# Reading a nanobody interface with very short patch repair endonuclease

The starting design is a nanobody that lies along a strand of its target, very short patch repair endonuclease from Pseudomonadota, with CDR3 against a neighboring helix. Every structure and change in binding described here is predicted, and none is measured.

Target: MPDVVDAATRSRMMSGIRGKNTKPEMLLRRGLHARGLRYRLHARDLPGSPDMVFPARRAVLFVHGCFWHGHDCHLFRMPGSRPDFWRTKIERNREVDRRAVDALREAGWRVAVVWECALKGRTRRDPDAVLDACALWAREGGDWLEIRGRDE

Starting nanobody: EVQLLESGGGLVQPGGSLRLSCAASGFTFSKYAMSWVRQAPGKGPEWVSGINDDGTELYYARSVKGRFTISRDNSKNTLYLQMNSLRAEDTAVYYCARIKDIADLLRGIANYDYRGQGTLVTVSS

Predicted structure:
């Protein structure tokens, strides 16, 4: 039997470990590309390593997992075991996020954040509505956009 | 008749917090995007923050991002602005405004068809 499956296995592990190419991220990438937007991916040269960068528009877009980034929504639930450990971890992530956004703002970047709860689960929005809002924001030059899921 | 009534203003020290509320009546609140606009003494109006009809899109002026949080409760016909880490330059009359054209929200423009009478926020230093 050929080893083709093993090569695909290696690739998946790196994607999952780094938190890149997640299902919400892929939905936004494909949809924005289909709407005619062009971007750079996972720029390491910018604060916070934004998931998408639109250089011609001086704009960046983050796709945030609600648990890892401590979003105040129904997808964020403090784990029952070891709550002090997780509280510290989440607060550190929030501080890292805040500093990255501050640095981007100081450098003149427009920033959008799309939360996971907008893209999956019972609070998800229509994907086309989220994509349209992101695309229009990117084109129209607004400063800050945050997209979250609907109220339950 | 469209009515927008702001409350929650007051005197606060730098670094302090206030929560503004805006009670809406006379229209279907849940179908309109809303904004907060402020006007400091002797200055023109400044757009502060906006929110779409169902509260899933939040917009902020560069000067307030990270300190202010806009929200709405469509079941109570109420718009909110949580203001933290207040500074002297935040001193202004704050107005609740109904947005006619969603594109103005996307551009961060203080353009509206109705606004309230305002609530005064004073940050003393």
């Amino acid at each position: 039997m050929p080893d083709v499956v093993d090569a695909a296995t290696r690739s998946r592990m790196m994607s999952g470990i780094r938190g890149k190419n997640t299902k919400p991220e892929m939905l936004l990438r494909r949809g924005l590309h289909a709407r005619g937007l062009r971007y750079r991916l996972h720029a390491r040269d910018l604060p916070g390593s934004p998931d998408m960068v639109f250089p011609a528009r001086r704009a960046v877009l983050f796709v945030h997992g609600c648990f890892w980034h401590g979003h105040d929504c129904h997808l964020f639930r403090m784990p029952g075991s070891r709550p002090d450990f997780w509280r510290t971890k989440i607060e550190r992530n929030r501080e890292v996020d805040r500093r990255a956004v501050d640095a981007l703002r100081e450098a003149g970047w427009r920033v959008a954040v799309v939360w996971e709860c907008a893209l999956k689960g019972r609070t998800r929005r229509d994907p086309d509505a989220v994509l349209d809002a992101c695309a229009l924001w990117a084109r129209e030059g607004g400063d800050w956009l945050e997209i979250r899921g609907r109220d339950e | 008749e469209v009515q927008l009534l702001e409350s929650g203003g007051g005197l606060v020290q730098p670094g302090g917090s206030l929560r503004l509320s805006c009670a809406a009546s006379g229209f279907t609140f849940s179908k309109y995007a809303m904004s907060w606009v402020r006007q400091a003494p002797g200055k023109g109006p400044e757009w502060v923050s906006g929110i779409n009809d169902d509260g899933t899109e939040l917009y902020y002026a560069r000067s307030v991002k990270g300190r202010f949080t806009i929200s709405r409760d469509n079941s109570k016909n109420t718009l909110y602005l949580q203001m933290n880490s207040l500074r002297a330059e935040d001193t202004a009359v704050y107005y609740c405004a109904r947005i006619k054209d969603i594109a103005d929200l996307l551009r961060g423009i203080a353009n509206y068809d109705y606004r309230g009478q305002g609530t005064l926020v004073t940050v003393s230093s």

Numbering runs sequentially along each chain, with no antibody scheme. The binder's Thr56, Leu58 and Tyr60 form backbone hydrogen bonds with target Arg148, Glu146 and Trp144, respectively. Around this pairing, binder Glu57, Arg62 and Arg107 form salt bridges with target Arg125, Asp143 and Glu140.

## 1. E57F/R107Y

Can aromatic rings stand in for charges? E57F/R107Y replaces the binder's Glu57 in CDR2 and Arg107 in CDR3, the partners of target Arg125 and Glu140.

The variant ranks far worse than the start, which remains the reference, the best design so far. No reliable pose emerges. Losing two salt bridges is a plausible cause, though this step cannot apportion the blame.

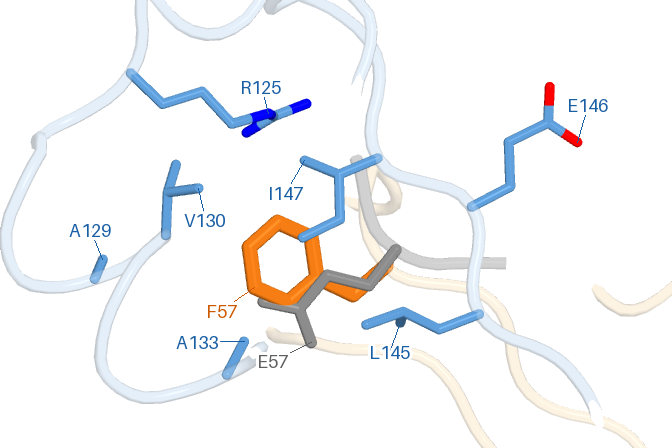
The E57F swap near target Arg125, Ala133 and Ile147, with the old side chain gray, the new one orange and target residues blue. Each close-up shows one of several predicted models, with close polar atoms joined by dashes; a bond that most other predictions lack is treated as absent in the text.

## 2. T56W

What does a much larger side chain do at binder position 56? T56W replaces a CDR2 threonine that hydrogen-bonds to target Arg125 and touches both it and Arg150.

The calculation favors the swap, and this becomes the reference. Trp56 keeps the backbone bond and spreads over target Arg125, Ala129, Val130, Ala133 and Ile147, so buried nonpolar surface may explain the gain. Target Arg125 also changes salt-bridge partners, from binder Glu57 to Asp54.

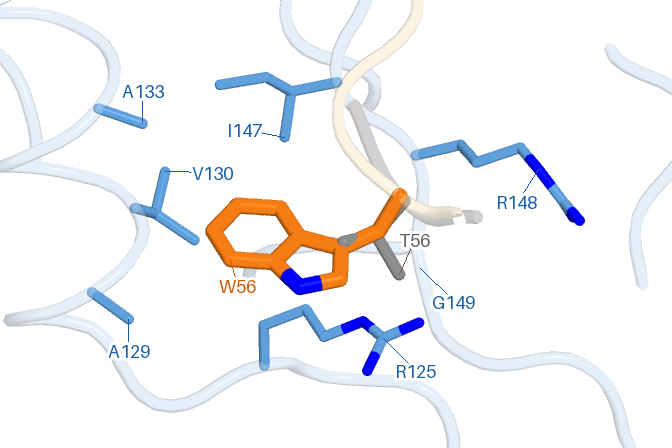
T56W beside target Arg125, Ala129, Val130, Ala133 and Ile147.

## 3. W56D/E57M

Suppose the negative charge moves back one position: what follows? W56D/E57M trades the broadly packed Trp56 for aspartate, and Glu57, now against target Ala133, for methionine.

This pair comes out far behind in the prediction, without a dependable pose. Aspartate probably suits the target's nonpolar patch poorly, but the methionine may contribute too.

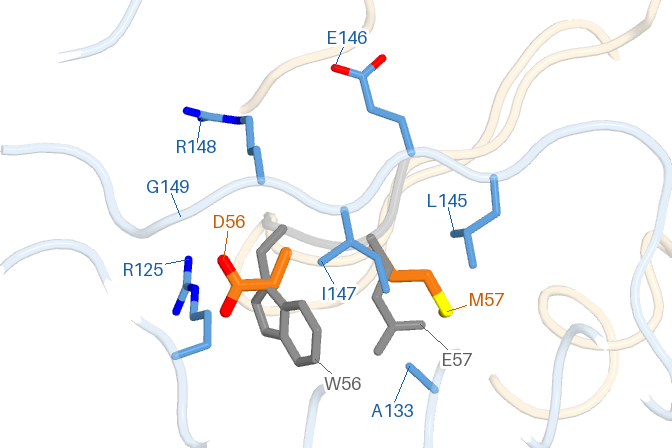
W56D/E57M laid onto the reference pose, near target Arg125, Ala133 and Ile147.

## 4. W56Y/R107N

How about a smaller ring and a neutral amide? W56Y/R107N alters the binder's cover for the patch around target Val130 and its partner for target Glu140.

The combination is strongly disfavored by the calculation, and the binder cannot be placed with confidence. Asparagine cannot form the salt bridge, which is one likely cost; the tyrosine's own effect is unresolved.

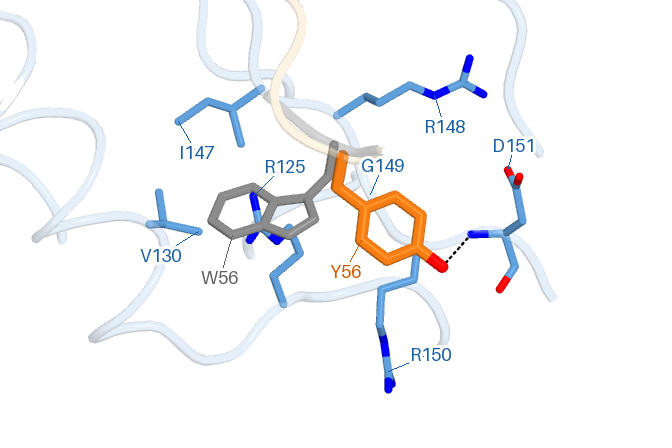
W56Y with target Arg125, Val130, Ile147 and Arg150.

## 5. W56E

With target Arg125 so close, would an acid suit binder position 56? W56E alone puts glutamate where tryptophan touches that arginine and the adjoining nonpolar residues.

It gives a far poorer predicted binder, with no trustworthy pose. A possible charge pair apparently does not repay the lost packing.

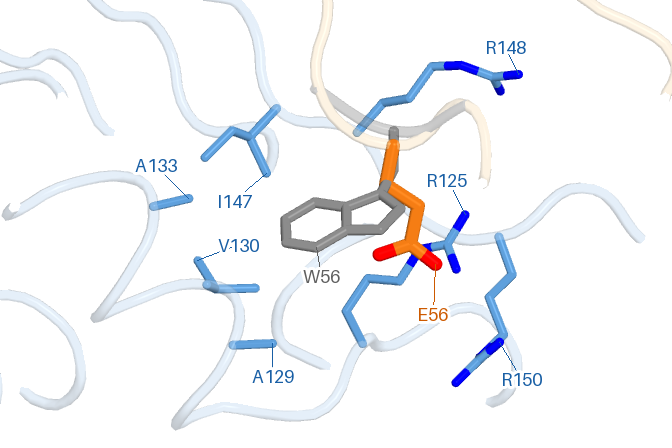
W56E laid onto the reference pose, among target Arg125, Val130, Ile147 and Arg150.

## 6. L58R

Binder Leu58, in CDR2, rests against target Glu146 and pairs with its backbone. What happens when L58R brings a positive charge here?

The design ranks far worse. The backbone bond survives, but Arg58 lies against target Arg148, where like charges presumably repel. A long charged side chain has to suit every neighbor it can reach.

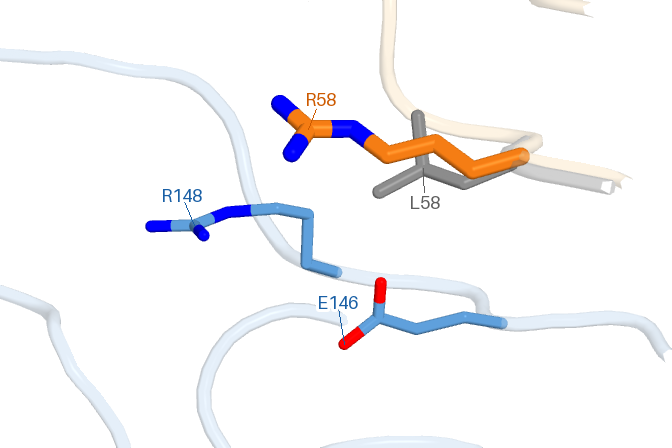
L58R beside target Glu146 and Arg148.

## 7. W56S/L58F

Can the aromatic bulk shift along CDR2? W56S/L58F puts serine in place of the tryptophan on the nonpolar patch, and phenylalanine in place of the leucine on target Glu146.

Together they are predicted to be very harmful. Without a credible pose, contacts offer no explanation; lost packing at 56 and crowding at 58 are both possible.

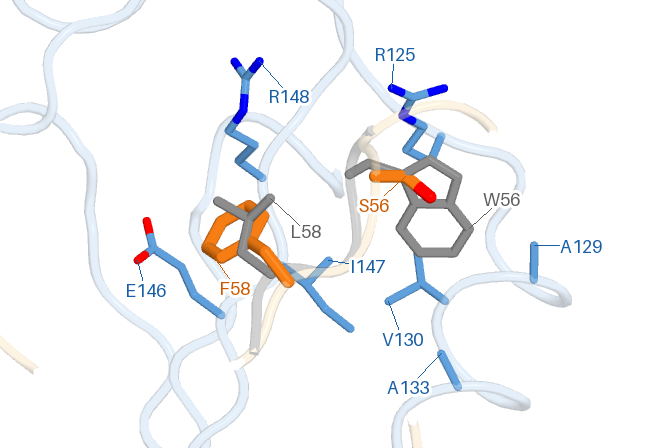
W56S/L58F laid onto the reference pose, near target Val130, Glu146 and Arg148.

## 8. R107N

What does R107N do by itself? Binder Trp56 stays, and only the arginine that bridges to target Glu140 changes.

The variant falls far behind in the prediction and has no reliable pose. Asparagine is shorter and uncharged, so the missing salt bridge is the likely reason. This swap could account for step 4 without any help from tyrosine.

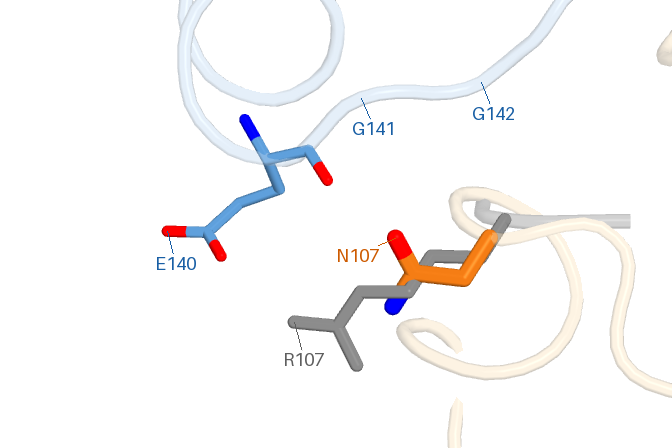
R107N near target Glu140, Gly141 and Gly142.

## 9. L106W

In the reference, binder Leu106 in CDR3 touches target Leu136, Trp137, Glu140 and Gly141. How does this spot take the larger ring of L106W?

The swap ranks worse. Trp106 retains a backbone bond to target Gly142 but packs against Leu136 alone. Binder Tyr59 gains contact with target Trp137, while binder Trp56 loses target Ala133. The ring seems too bulky to settle as leucine does.

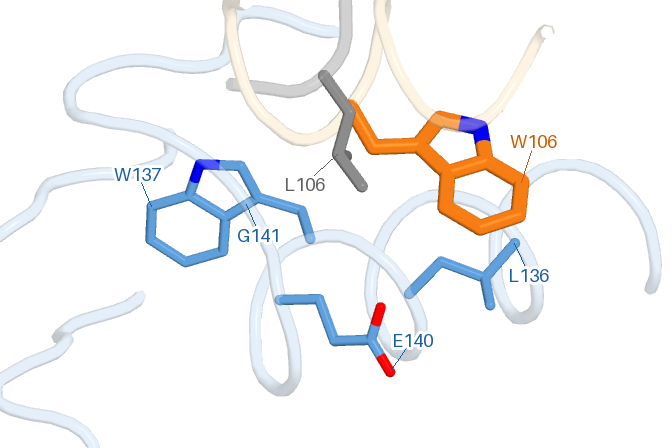
L106W with target Leu136, Trp137, Glu140 and Gly141.

## 10. G55D

Binder Gly55, in CDR2, makes no steady contact with the target. What if G55D gives it an acidic side chain?

The calculation strongly disfavors it. Asp55 does form salt bridges with target Arg125 and Arg148, but it also sits near target Asp151. That repulsion, or the loss of glycine's backbone freedom, may outweigh the new bonds.

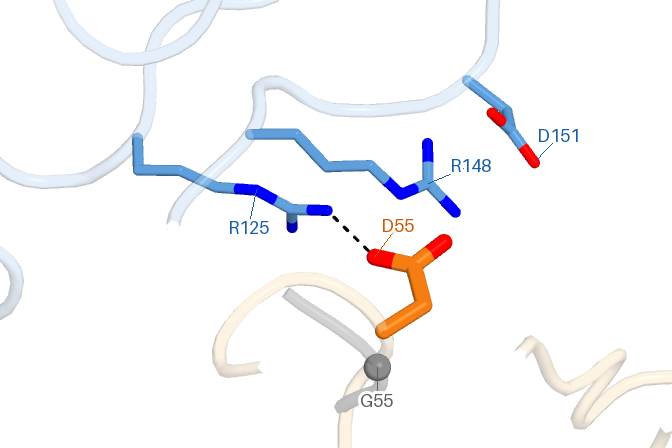
G55D among target Arg125, Arg148 and Asp151.

## 11. A103I/L106V

What comes of redistributing nonpolar bulk within CDR3? A103I/L106V enlarges Ala103, which has no lasting target contact, and trims Leu106, which lies against target Leu136, Trp137, Glu140 and Gly141.

The pair comes out ahead in the prediction and joins Trp56 in the new reference. Ile103 reaches target Leu136 and Glu140, while Val106 holds Leu136, Trp137 and the backbone bond to Gly142. Binder Tyr59 also meets Trp137. The helix appears better covered, though neither swap can be credited alone.

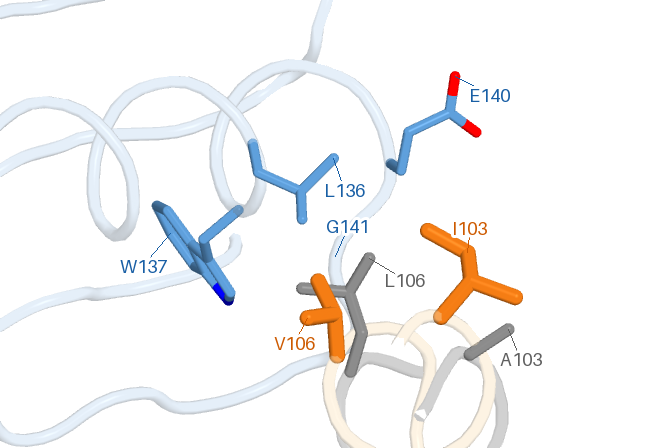
A103I/L106V beside target Leu136, Trp137, Glu140 and Gly141.

## 12. E57R

Does the sign of the charge matter at binder position 57? E57R reverses it, at a glutamate that currently touches target Ala133.

The swap is predicted to be harmless, ranking about the same, and the reference keeps Glu57. Arg57 still touches Ala133, although binder Val106 loses target Trp137. With Trp56 present, Glu57 has no salt bridge to lose, which may explain the tolerance.

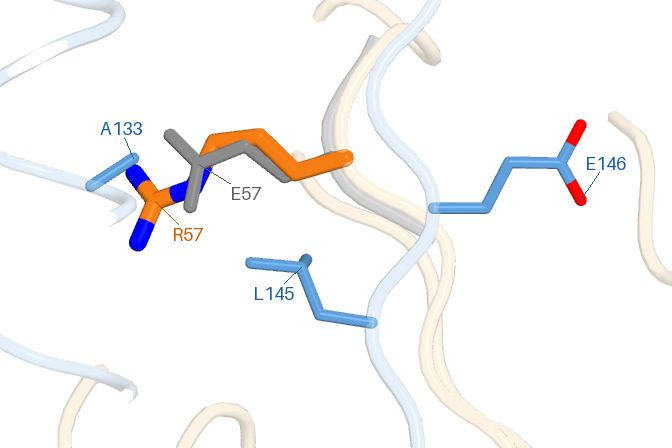
E57R near target Ala133, Leu145 and Glu146.

## 13. L58P

How does a more rigid backbone affect CDR2? L58P places proline where leucine packs and hydrogen-bonds with target Glu146.

The result is a far poorer predicted binder, lacking a dependable pose. Proline has no amide hydrogen to donate and fits strands badly, so it probably disrupts the pairing.

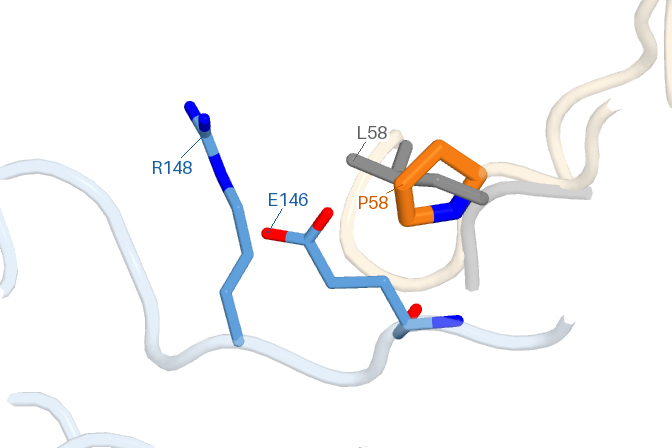
L58P laid onto the reference pose, beside target Glu146 and Arg148.

## 14. R107Y

Could tyrosine, with more reach than asparagine, serve at binder position 107? R107Y alone replaces the arginine paired with target Glu140.

It ranks far worse. Tyr107 touches Glu140 and hydrogen-bonds to it, but the salt bridge is gone, as is binder Ile103's contact with that glutamate. Taken with R107N, this suggests that the positive charge matters.

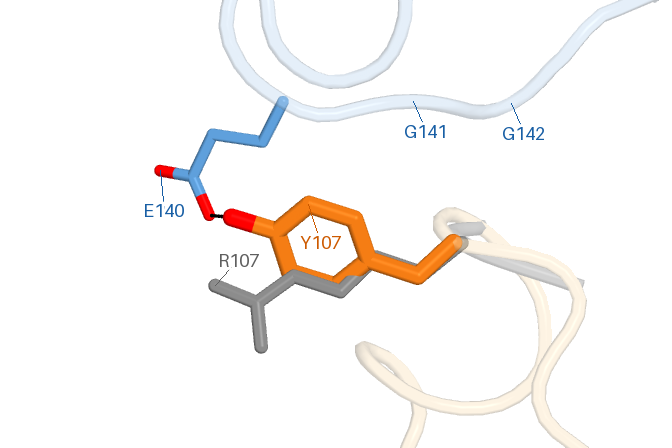
R107Y with target Glu140, Gly141 and Gly142.

## 15. W56T

With CDR3 changed, how does threonine compare at binder position 56? W56T removes the ring lying across target Arg125, Ala129, Val130, Ala133 and Ile147.

The return is favored by the calculation and becomes the reference. Thr56 again hydrogen-bonds to target Arg125 and touches Arg150, and binder Glu57 takes back the Arg125 salt bridge from Asp54. Step 2 points the other way, so the preference may depend on the CDR3 swaps; the contacts do not explain the reversal.

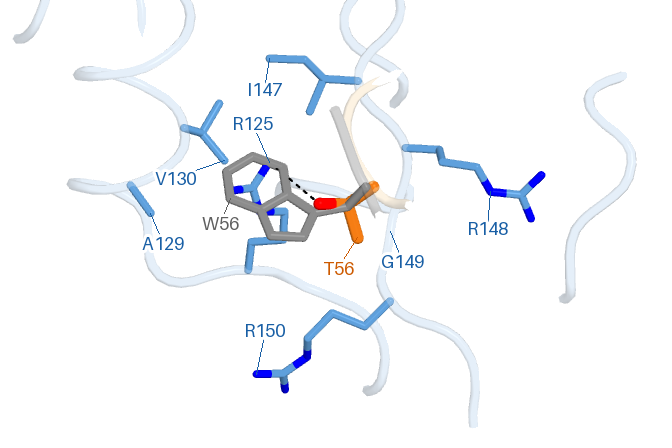
W56T near target Arg125, Val130, Ile147 and Arg150.

## What this target wants

The best design overall is the start plus A103I/L106V. It ranks far better than the start, and its modelled interface is confident.

Final nanobody: EVQLLESGGGLVQPGGSLRLSCAASGFTFSKYAMSWVRQAPGKGPEWVSGINDDGTELYYARSVKGRFTISRDNSKNTLYLQMNSLRAEDTAVYYCARIKDIIDLVRGIANYDYRGQGTLVTVSS

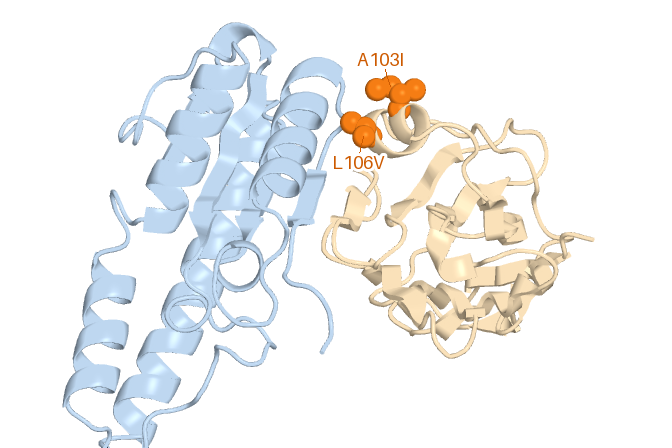
The final complex, with the target pale blue, the binder pale orange and the A103I/L106V side chains as orange spheres.

The predictions favor backbone pairing from binder positions 56, 58 and 60 to the target strand running from Trp144 toward Arg148. Beside it, they prefer binder Thr56 and Glu57 engaging target Arg125; tryptophan at 56 is a workable alternative, with which position 57 also tolerates arginine. Binder Tyr59 packs against target Trp137 and Leu145, and the framework adds Tyr60 and Lys65 on target Trp144 and Arg62 on Asp143.

At the target's helix, they favor branched nonpolar side chains, binder Ile103 with Val106, over Leu136, and a positive Arg107 facing Glu140. They disfavor the neutral replacements tried at binder position 107, tryptophan at 106, acids at 55 or 56, and arginine or proline in place of Leu58.